Q: The target is protein kinase C-binding protein 1 from Testudinoidea, possibly just one domain of it, and the binder is a nanobody.

Target: MIGGLIVDIHGQMHPEQWVELGFTLSKASLNSGKFSASGSSICYLAIQVHSVSFETLLRGSRSLGKFIDEQDNNWYLCVPSPTNPKPKTGSYYNGGFIMKTFGSRYTGIVAAIHIELPQWVRDIKEYPKFCKALARAIINF

Starting design: QVQLQESGGGLVQAGGSLRLSCAASGSISNADLVGWYRQAPGKQREFVAISRKTKSSYAGSVKGRFTISRDNAKNTVYLQMNSLEPEDTAVYYCNVEIDGEAYWGQGTQVTVSA

A model of the two together, with the target as the first chain:
């Protein structure tokens, strides 16, 4: 009936200084485009927004990455997002155990998104700004 | 493949200035991010400055003293370091992110004496 969204925020120490948005879809599947809503932690959300393709919800015009970009004029480099749709050879965390437990990929009824922040976004001055941008983006998502 | 080489480090007295350069072996005009990080002995690498599009962000410890810039025609990233303090002593690393690939330099030593 009524679902929710769980966002799990973590820090990453990858060479890439980008924000990783994890939906439990592998790097390989994002790179190839061979994925489905049922294989993602936002499957329940995809069902709720039936008129929007899963690709559009995942990394297109209705994606969390798009809405984060809109808050600060593409200040944060998110993957996946409309301008950065796949990790390619870069390091990328797609989610963890908690995402698979609470996400709609298995038997969960709540959408879940894993976020890994690069070092510069975790800085004391930048982190509050990111959190505000994320909160506003979630409202539009 | 882009290779990055930092230069401009050295020994300087407190209150002095240095300008670090980071020369790229290829074009950086389409870089998603450029940045500077530093690592003092026995400490984790820490963020110093980044630039993306027309905006920059700085660690609190260097705000107002350091300025990141770049010259796309010369494929070079700069860090202007003013009012240096002994706590700024570290190896400084340049970072450039292009099309999902992260490039890092080998570092240049900056030593600030009291």
């Amino acid at each position: 009936m009524i679902g929710g969204l769980i966002v799990d925020i973590h820090g990453q120490m990858h060479p890439e200084q980008w924000v990783e948005l994890g939906f439990t879809l592998s790097k390989a599947s994002l790179n190839s485009g061979k994925f489905s809503a049922s294989g993602s932690s936002i499957c329940y959300l995809a069902i709720q927004v039936h008129s929007v393709s899963f690709e559009t919800l995942l990394r297109g015009s209705r994606s969390l990455g798009k809405f984060i970009d809109e808050q600060d004029n593409n200040w944060y480099l998110c993957v996946p997002s409309p301008t950065n749709p796949k990790p390619k050879t870069g390091s990328y965390y797609n989610g963890g155990f908690i995402m698979k437990t609470f996400g709609s990929r298995y038997t969960g009824i709540v959408a879940a998104i894993h976020i890994e922040l690069p070092q510069w976004v975790r800085d004391i001055k930048e982190y509050p700004k990111f959190c505000k941008a994320l909160a506003r983006a979630i409202i539009n998502f | 493949q882009v290779q990055l080489q930092e230069s401009g480090g050295g020994l300087v007295q407190a209150g002095g200035s240095l300008r670090l350069s980071c020369a790229a072996s290829g074009s950086i005009s389409n870089a998603d991010l450029v940045g500077w990080y530093r690592q003092a002995p026995g400490k984790q690498r820490e963020f110093v400055a980044i630039s993306r599009k027309t905006k920059s962000s700085y660690a609190g410890s260097v705000k107002g003293r350091f300025t990141i810039s770049r010259d796309n025609a010369k494929n070079t990233v700069y860090l202007q370091m003013n009012s240096l303090e002994p706590e700024d002593t570290a190896v400084y690393y340049c970072n450039v992110e292009i099309d999902g690939e992260a490039y890092w330099g080998q570092g240049t030593q900056v030593t600030v004496s009291a």

How does the nanobody sit?

A: All structures and outcomes here are model predictions, and experiments might show something different. Numbering is sequential along each chain. CDR1 rests on target Gln17 and Leu77, CDR2 gathers around target Trp75, and CDR3 meets the target loops at Pro15 to Gln17 and around Lys88. The framework also takes part, with Tyr37 hydrogen bonding to target Gln17 and Phe47 against target Trp120.

Q: Each round alters the best binder so far, the reference. What happens with Leu33 to Ile and Lys55 to Leu?

A: Computed binding goes down sharply. In the reference, Leu33 contacts target Gln17 and Leu77, and Lys55 lies against target Trp75. The variant has no reliable pose, so contacts cannot explain the loss.

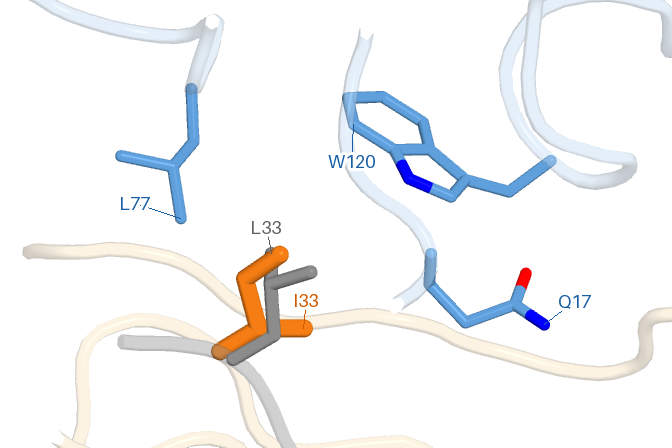
Leu33 to Ile beside target Gln17, Leu77 and Trp120, with the old side chain gray, the new one orange and target residues blue. In every panel, a dashed line is a polar contact in that particular model; some don't hold up in repeat predictions, and the text doesn't count them.

Q: What about Lys55 to Leu, Ser57 to Lys and Gly100 to Asn?

A: These substitutions are expected to reduce affinity greatly. Ser57 originally touches target Trp75 and hydrogen bonds to target Glu126, while Gly100 hardly reaches the target. The new side chains cannot be placed confidently, and the starting design remains the reference.

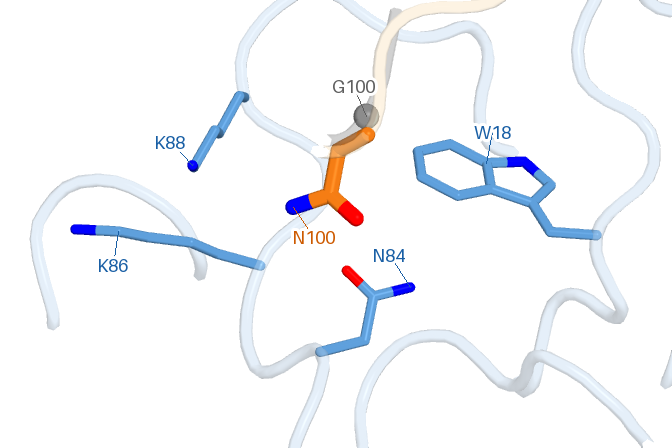
Gly100 to Asn, laid onto the reference pose, near target Trp18, Asn84, Lys86 and Lys88.

Q: And Gly100 to Asn with Glu101 to Arg, both in CDR3?

A: Computed binding goes up, and both enter the reference. Asn100 settles against target Trp18 and Lys88 and hydrogen bonds to target Asn84 and the Lys86 backbone. Arg101 only grazes target Thr89, losing the glutamate's hydrogen bond there. A small amide plausibly suits this polar loop, though neither substitution is tested alone.

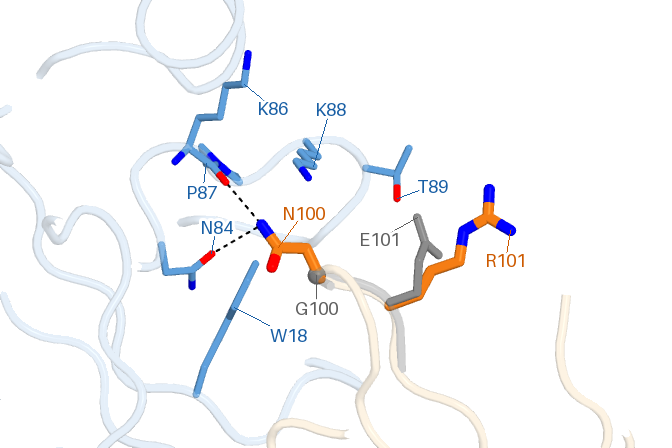
Gly100 to Asn and Glu101 to Arg with target Trp18, Asn84, Lys86, Lys88 and Thr89.

Q: On that reference, what do Lys55 to Leu and Ser57 to Lys do in CDR2?

A: They send computed binding far down and are dropped. Leu55 gives up a salt bridge to target Asp72 and lies against target Asn73 and Trp75. Lys57 bridges to target Asp72 and Glu126 but sits near target Lys129. That repulsion, or contacts lost by binder Asp32, Leu33 and Arg52, may offset the gains, although neither clearly explains so large a fall.

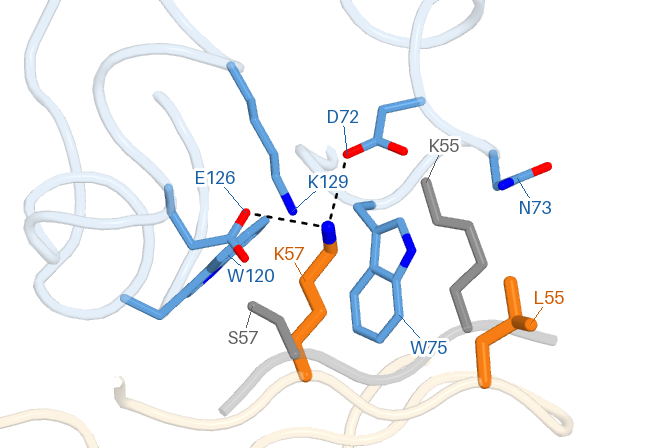
Lys55 to Leu and Ser57 to Lys among target Asp72, Asn73, Trp75, Glu126 and Lys129.

Q: How do Ser57 to Asp and Ala102 to Pro fare?

A: The pair is expected to reduce affinity severely, and no dependable pose emerges. Aspartate might repel target Glu126, the serine's former partner, while proline might distort CDR3 where alanine meets target Pro15 and Glu16.

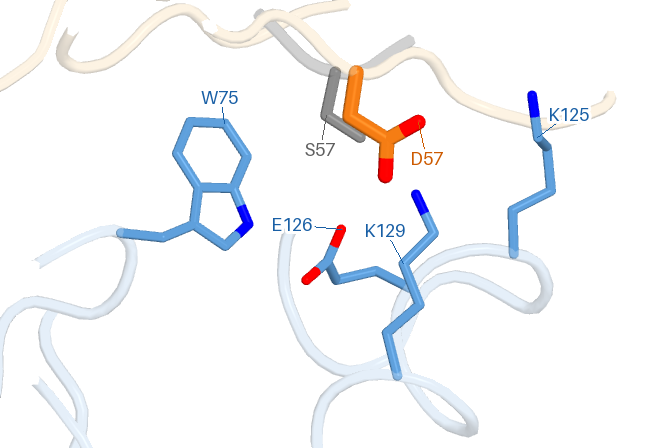
Ser57 to Asp near target Trp75, Lys125, Glu126 and Lys129.

Q: What follows from Ser56 to Met and Asn100 to Trp?

A: Computed binding goes down. Position 56 only brushes target Trp75 either way. Trp100 contacts target Trp18, Leu77, Thr83 and Asn84, but the asparagine's hydrogen bonds vanish, as does the salt bridge from binder Asp99 to target Lys88. Bulk seems a poor replacement for those polar links.

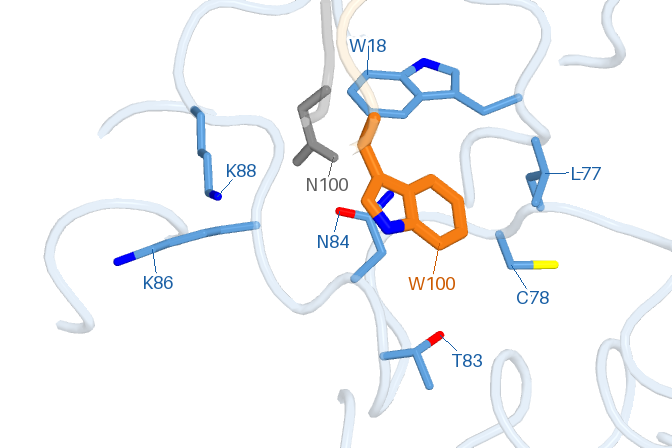
Asn100 to Trp with target Trp18, Leu77, Thr83, Asn84 and Lys88.

Q: And Leu33 to Val, Asn95 to Gly and Asn100 to Ile?

A: Computed binding goes down steeply, with the pose left uncertain. Isoleucine cannot reproduce the side-chain hydrogen bonds of Asn100, valine shortens the reach toward target Gln17 and Leu77, and glycine may loosen the base of CDR3. Any of these could contribute.

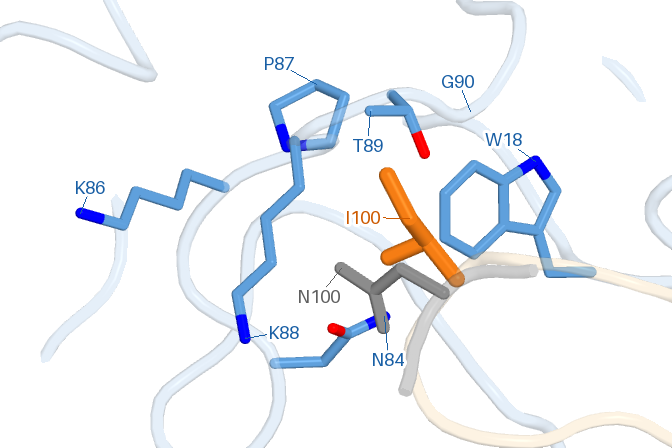
Asn100 to Ile, laid onto the reference pose, near target Trp18, Asn84, Lys88 and Gly90.

Q: What about Ala59 to Asp with Asn100 to Lys?

A: This is expected to reduce affinity greatly. Without a trustworthy pose, only the old contacts offer a guess: Ala59 lies near target Asp123 and Asn100 against target Lys88, so both substitutions could bring like charges together.

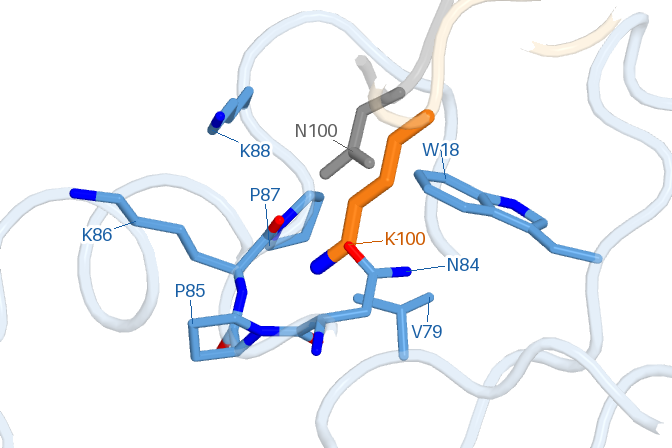
Asn100 to Lys, laid onto the reference pose, near target Trp18, Asn84, Lys86 and Lys88.

Q: Suppose CDR2 takes Arg52 to Phe, Lys55 to Arg and Ser57 to Lys?

A: Computed binding goes far down, and the variant's placement is unresolved. Arg52 hydrogen bonds to the backbone of target Asn74 and Trp75, which a phenyl ring cannot do. That may be part of the cost.

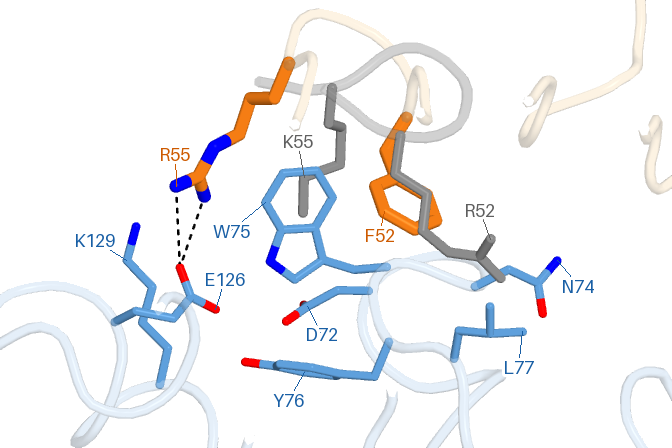
Arg52 to Phe and Lys55 to Arg near target Asp72, Asn74, Trp75 and Leu77.

Q: What comes of Lys55 to Leu, Ser57 to Lys and Ala102 to Gly?

A: Together they are expected to enhance affinity, and all three join the reference. Leu55 again meets target Asn73 and Trp75. Lys57 bridges to target Asp72 and Glu126 and lies along target Trp75 and Trp120, still near Lys129. Gly102 trades the alanine's contacts with target Pro15 and Glu16 for a hydrogen bond from its own backbone to Glu16.

Only the glycine separates this variant from round four, so it makes the difference in this combination. Removing the methyl group may let CDR3 settle in a way that accommodates the altered CDR2.

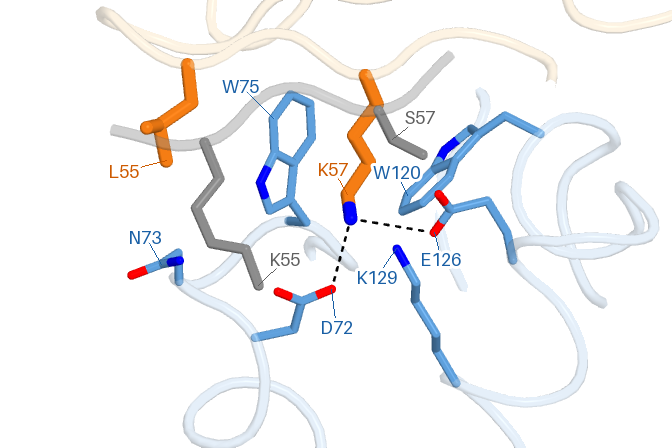
Lys55 to Leu and Ser57 to Lys with target Asp72, Asn73, Trp75, Trp120 and Glu126.

Q: And Lys53 to Asn with Glu97 to Asn?

A: Computed binding goes up, so both carry forward. Glu97 sits against target Glu16, whereas Asn97 keeps that contact and adds a hydrogen bond to its backbone. Removing a negative charge beside a glutamate probably helps. Position 53 has no stable target contact before or after, though an indirect contribution is possible.

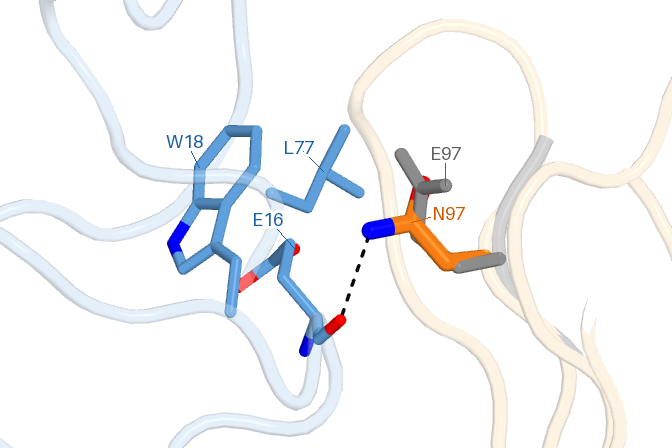
Glu97 to Asn beside target Glu16, Trp18 and Leu77.

Q: How about Asn95 to Val, Asn97 to Tyr and Asn100 to Met?

A: Computed binding goes down heavily. The three asparagines hydrogen bond to the target backbone at Pro15, Glu16, Lys86 and Gly90, and all those bonds disappear. Tyr97 gains target Trp18 and Leu77 and a hydrogen bond to Asn84, but binder Asp32 and Leu33 lose their hold on Leu77. These target loops appear to prefer compact polar partners.

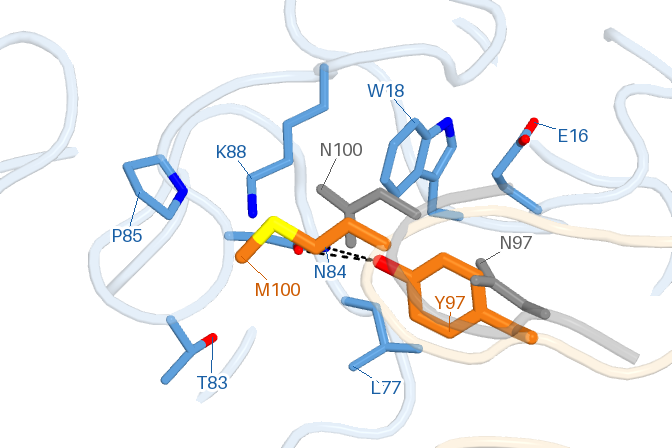
Asn97 to Tyr and Asn100 to Met among target Glu16, Trp18, Leu77, Asn84 and Lys88.

Q: What do Asp32 to Trp, Val96 to Tyr and Gly102 to Asn give?

A: They are expected to reduce affinity substantially. Trp32 adds contacts with target Glu16 and Trp18, Asn102 touches target Pro15 and hydrogen bonds to Glu16, and Tyr96 finds no steady partner. Meanwhile, binder Leu33 loses target Trp75 and Leu77, suggesting that the added bulk disturbs the existing fit.

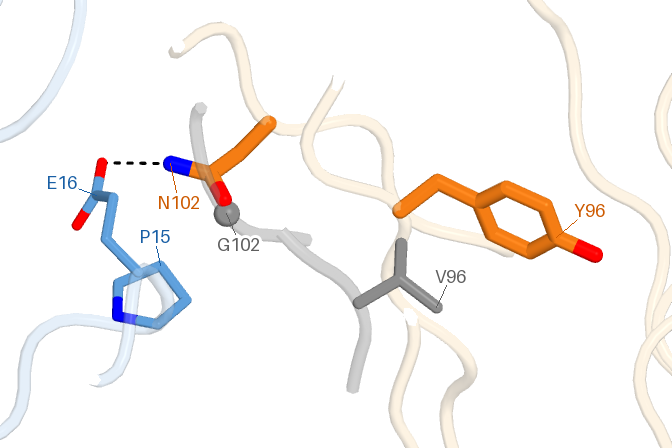
Val96 to Tyr and Gly102 to Asn with target Pro15 and Glu16.

Q: And Asn95 to Ser with Asp99 to Ser?

A: Computed binding is essentially unchanged, and the reference stays. Ser95 keeps the hydrogen bond to the target Pro15 backbone and adds one from its own backbone to target Gln17. Ser99 loses the salt bridge to target Lys88, so that bridge is either dispensable or compensated for.

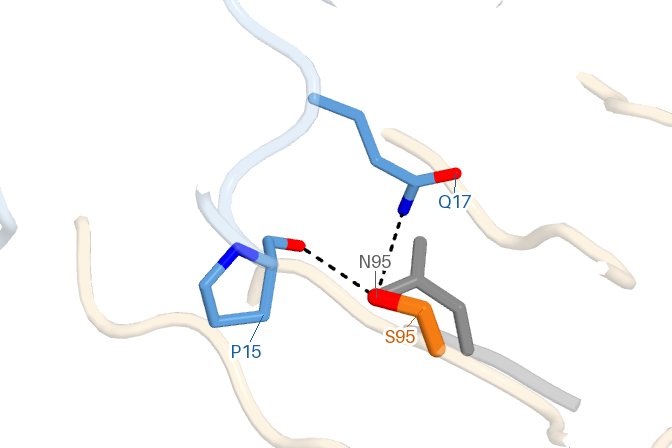
Asn95 to Ser beside target Pro15 and Gln17.

Q: What happens with Leu33 to Ile, Arg52 to Phe and Leu55 to Arg?

A: Computed binding goes down. Phe52 touches target Asn74 and Trp75 but lacks the arginine's hydrogen bond to the Asn74 backbone. Binder positions 33, 50 and 55 all lose contact with target Trp75, and thinner packing around that ring is a likely cause.

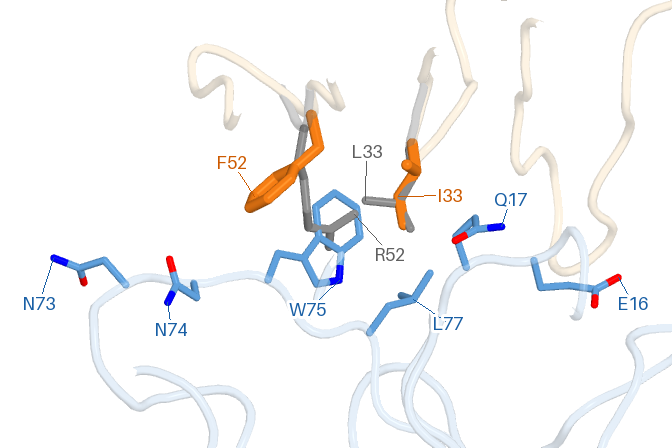
Leu33 to Ile and Arg52 to Phe near target Gln17, Asn74, Trp75 and Leu77.

Q: Which design comes out best overall?

A: The reference from round eleven, whose computed binding is far above the start and whose predicted interface is confident. It carries Lys53 to Asn, Lys55 to Leu, Ser57 to Lys, Glu97 to Asn, Gly100 to Asn, Glu101 to Arg and Ala102 to Gly.

Final design: QVQLQESGGGLVQAGGSLRLSCAASGSISNADLVGWYRQAPGKQREFVAISRNTLSKYAGSVKGRFTISRDNAKNTVYLQMNSLEPEDTAVYYCNVNIDNRGYWGQGTQVTVSA

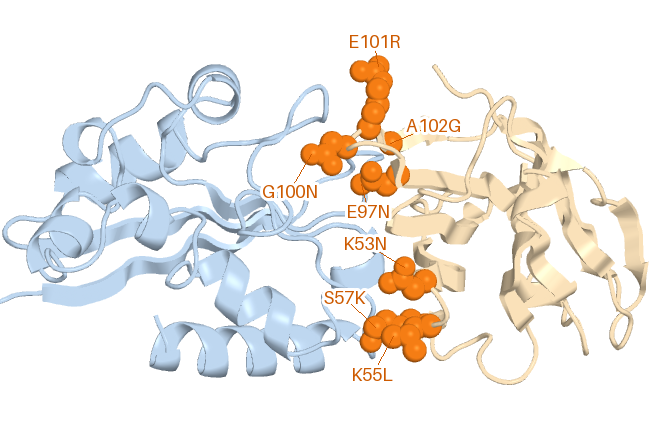
The final complex, with the target pale blue, the binder pale orange and side chains that differ from the start as orange spheres.

Q: So what does this target want from a binder?

A: The predictions favor surrounding target Trp75 with binder Leu33, Ile50, Arg52, Leu55 and Lys57, with the arginine bonding to the target backbone and the lysine reaching target Asp72 and Glu126. The Leu55 and Lys57 pair is favored only alongside Gly102. In CDR3, they favor small polar side chains: asparagine at 97 and 100, and asparagine or serine at 95. Framework Tyr37 and Phe47 add support, though neither is varied.

They disfavor combinations that put hydrophobic residues or lysine at 100, isoleucine or valine at 33, phenylalanine at 52, aspartate at 57, or proline or asparagine at 102. Because these substitutions come in groups, each one's share remains an inference.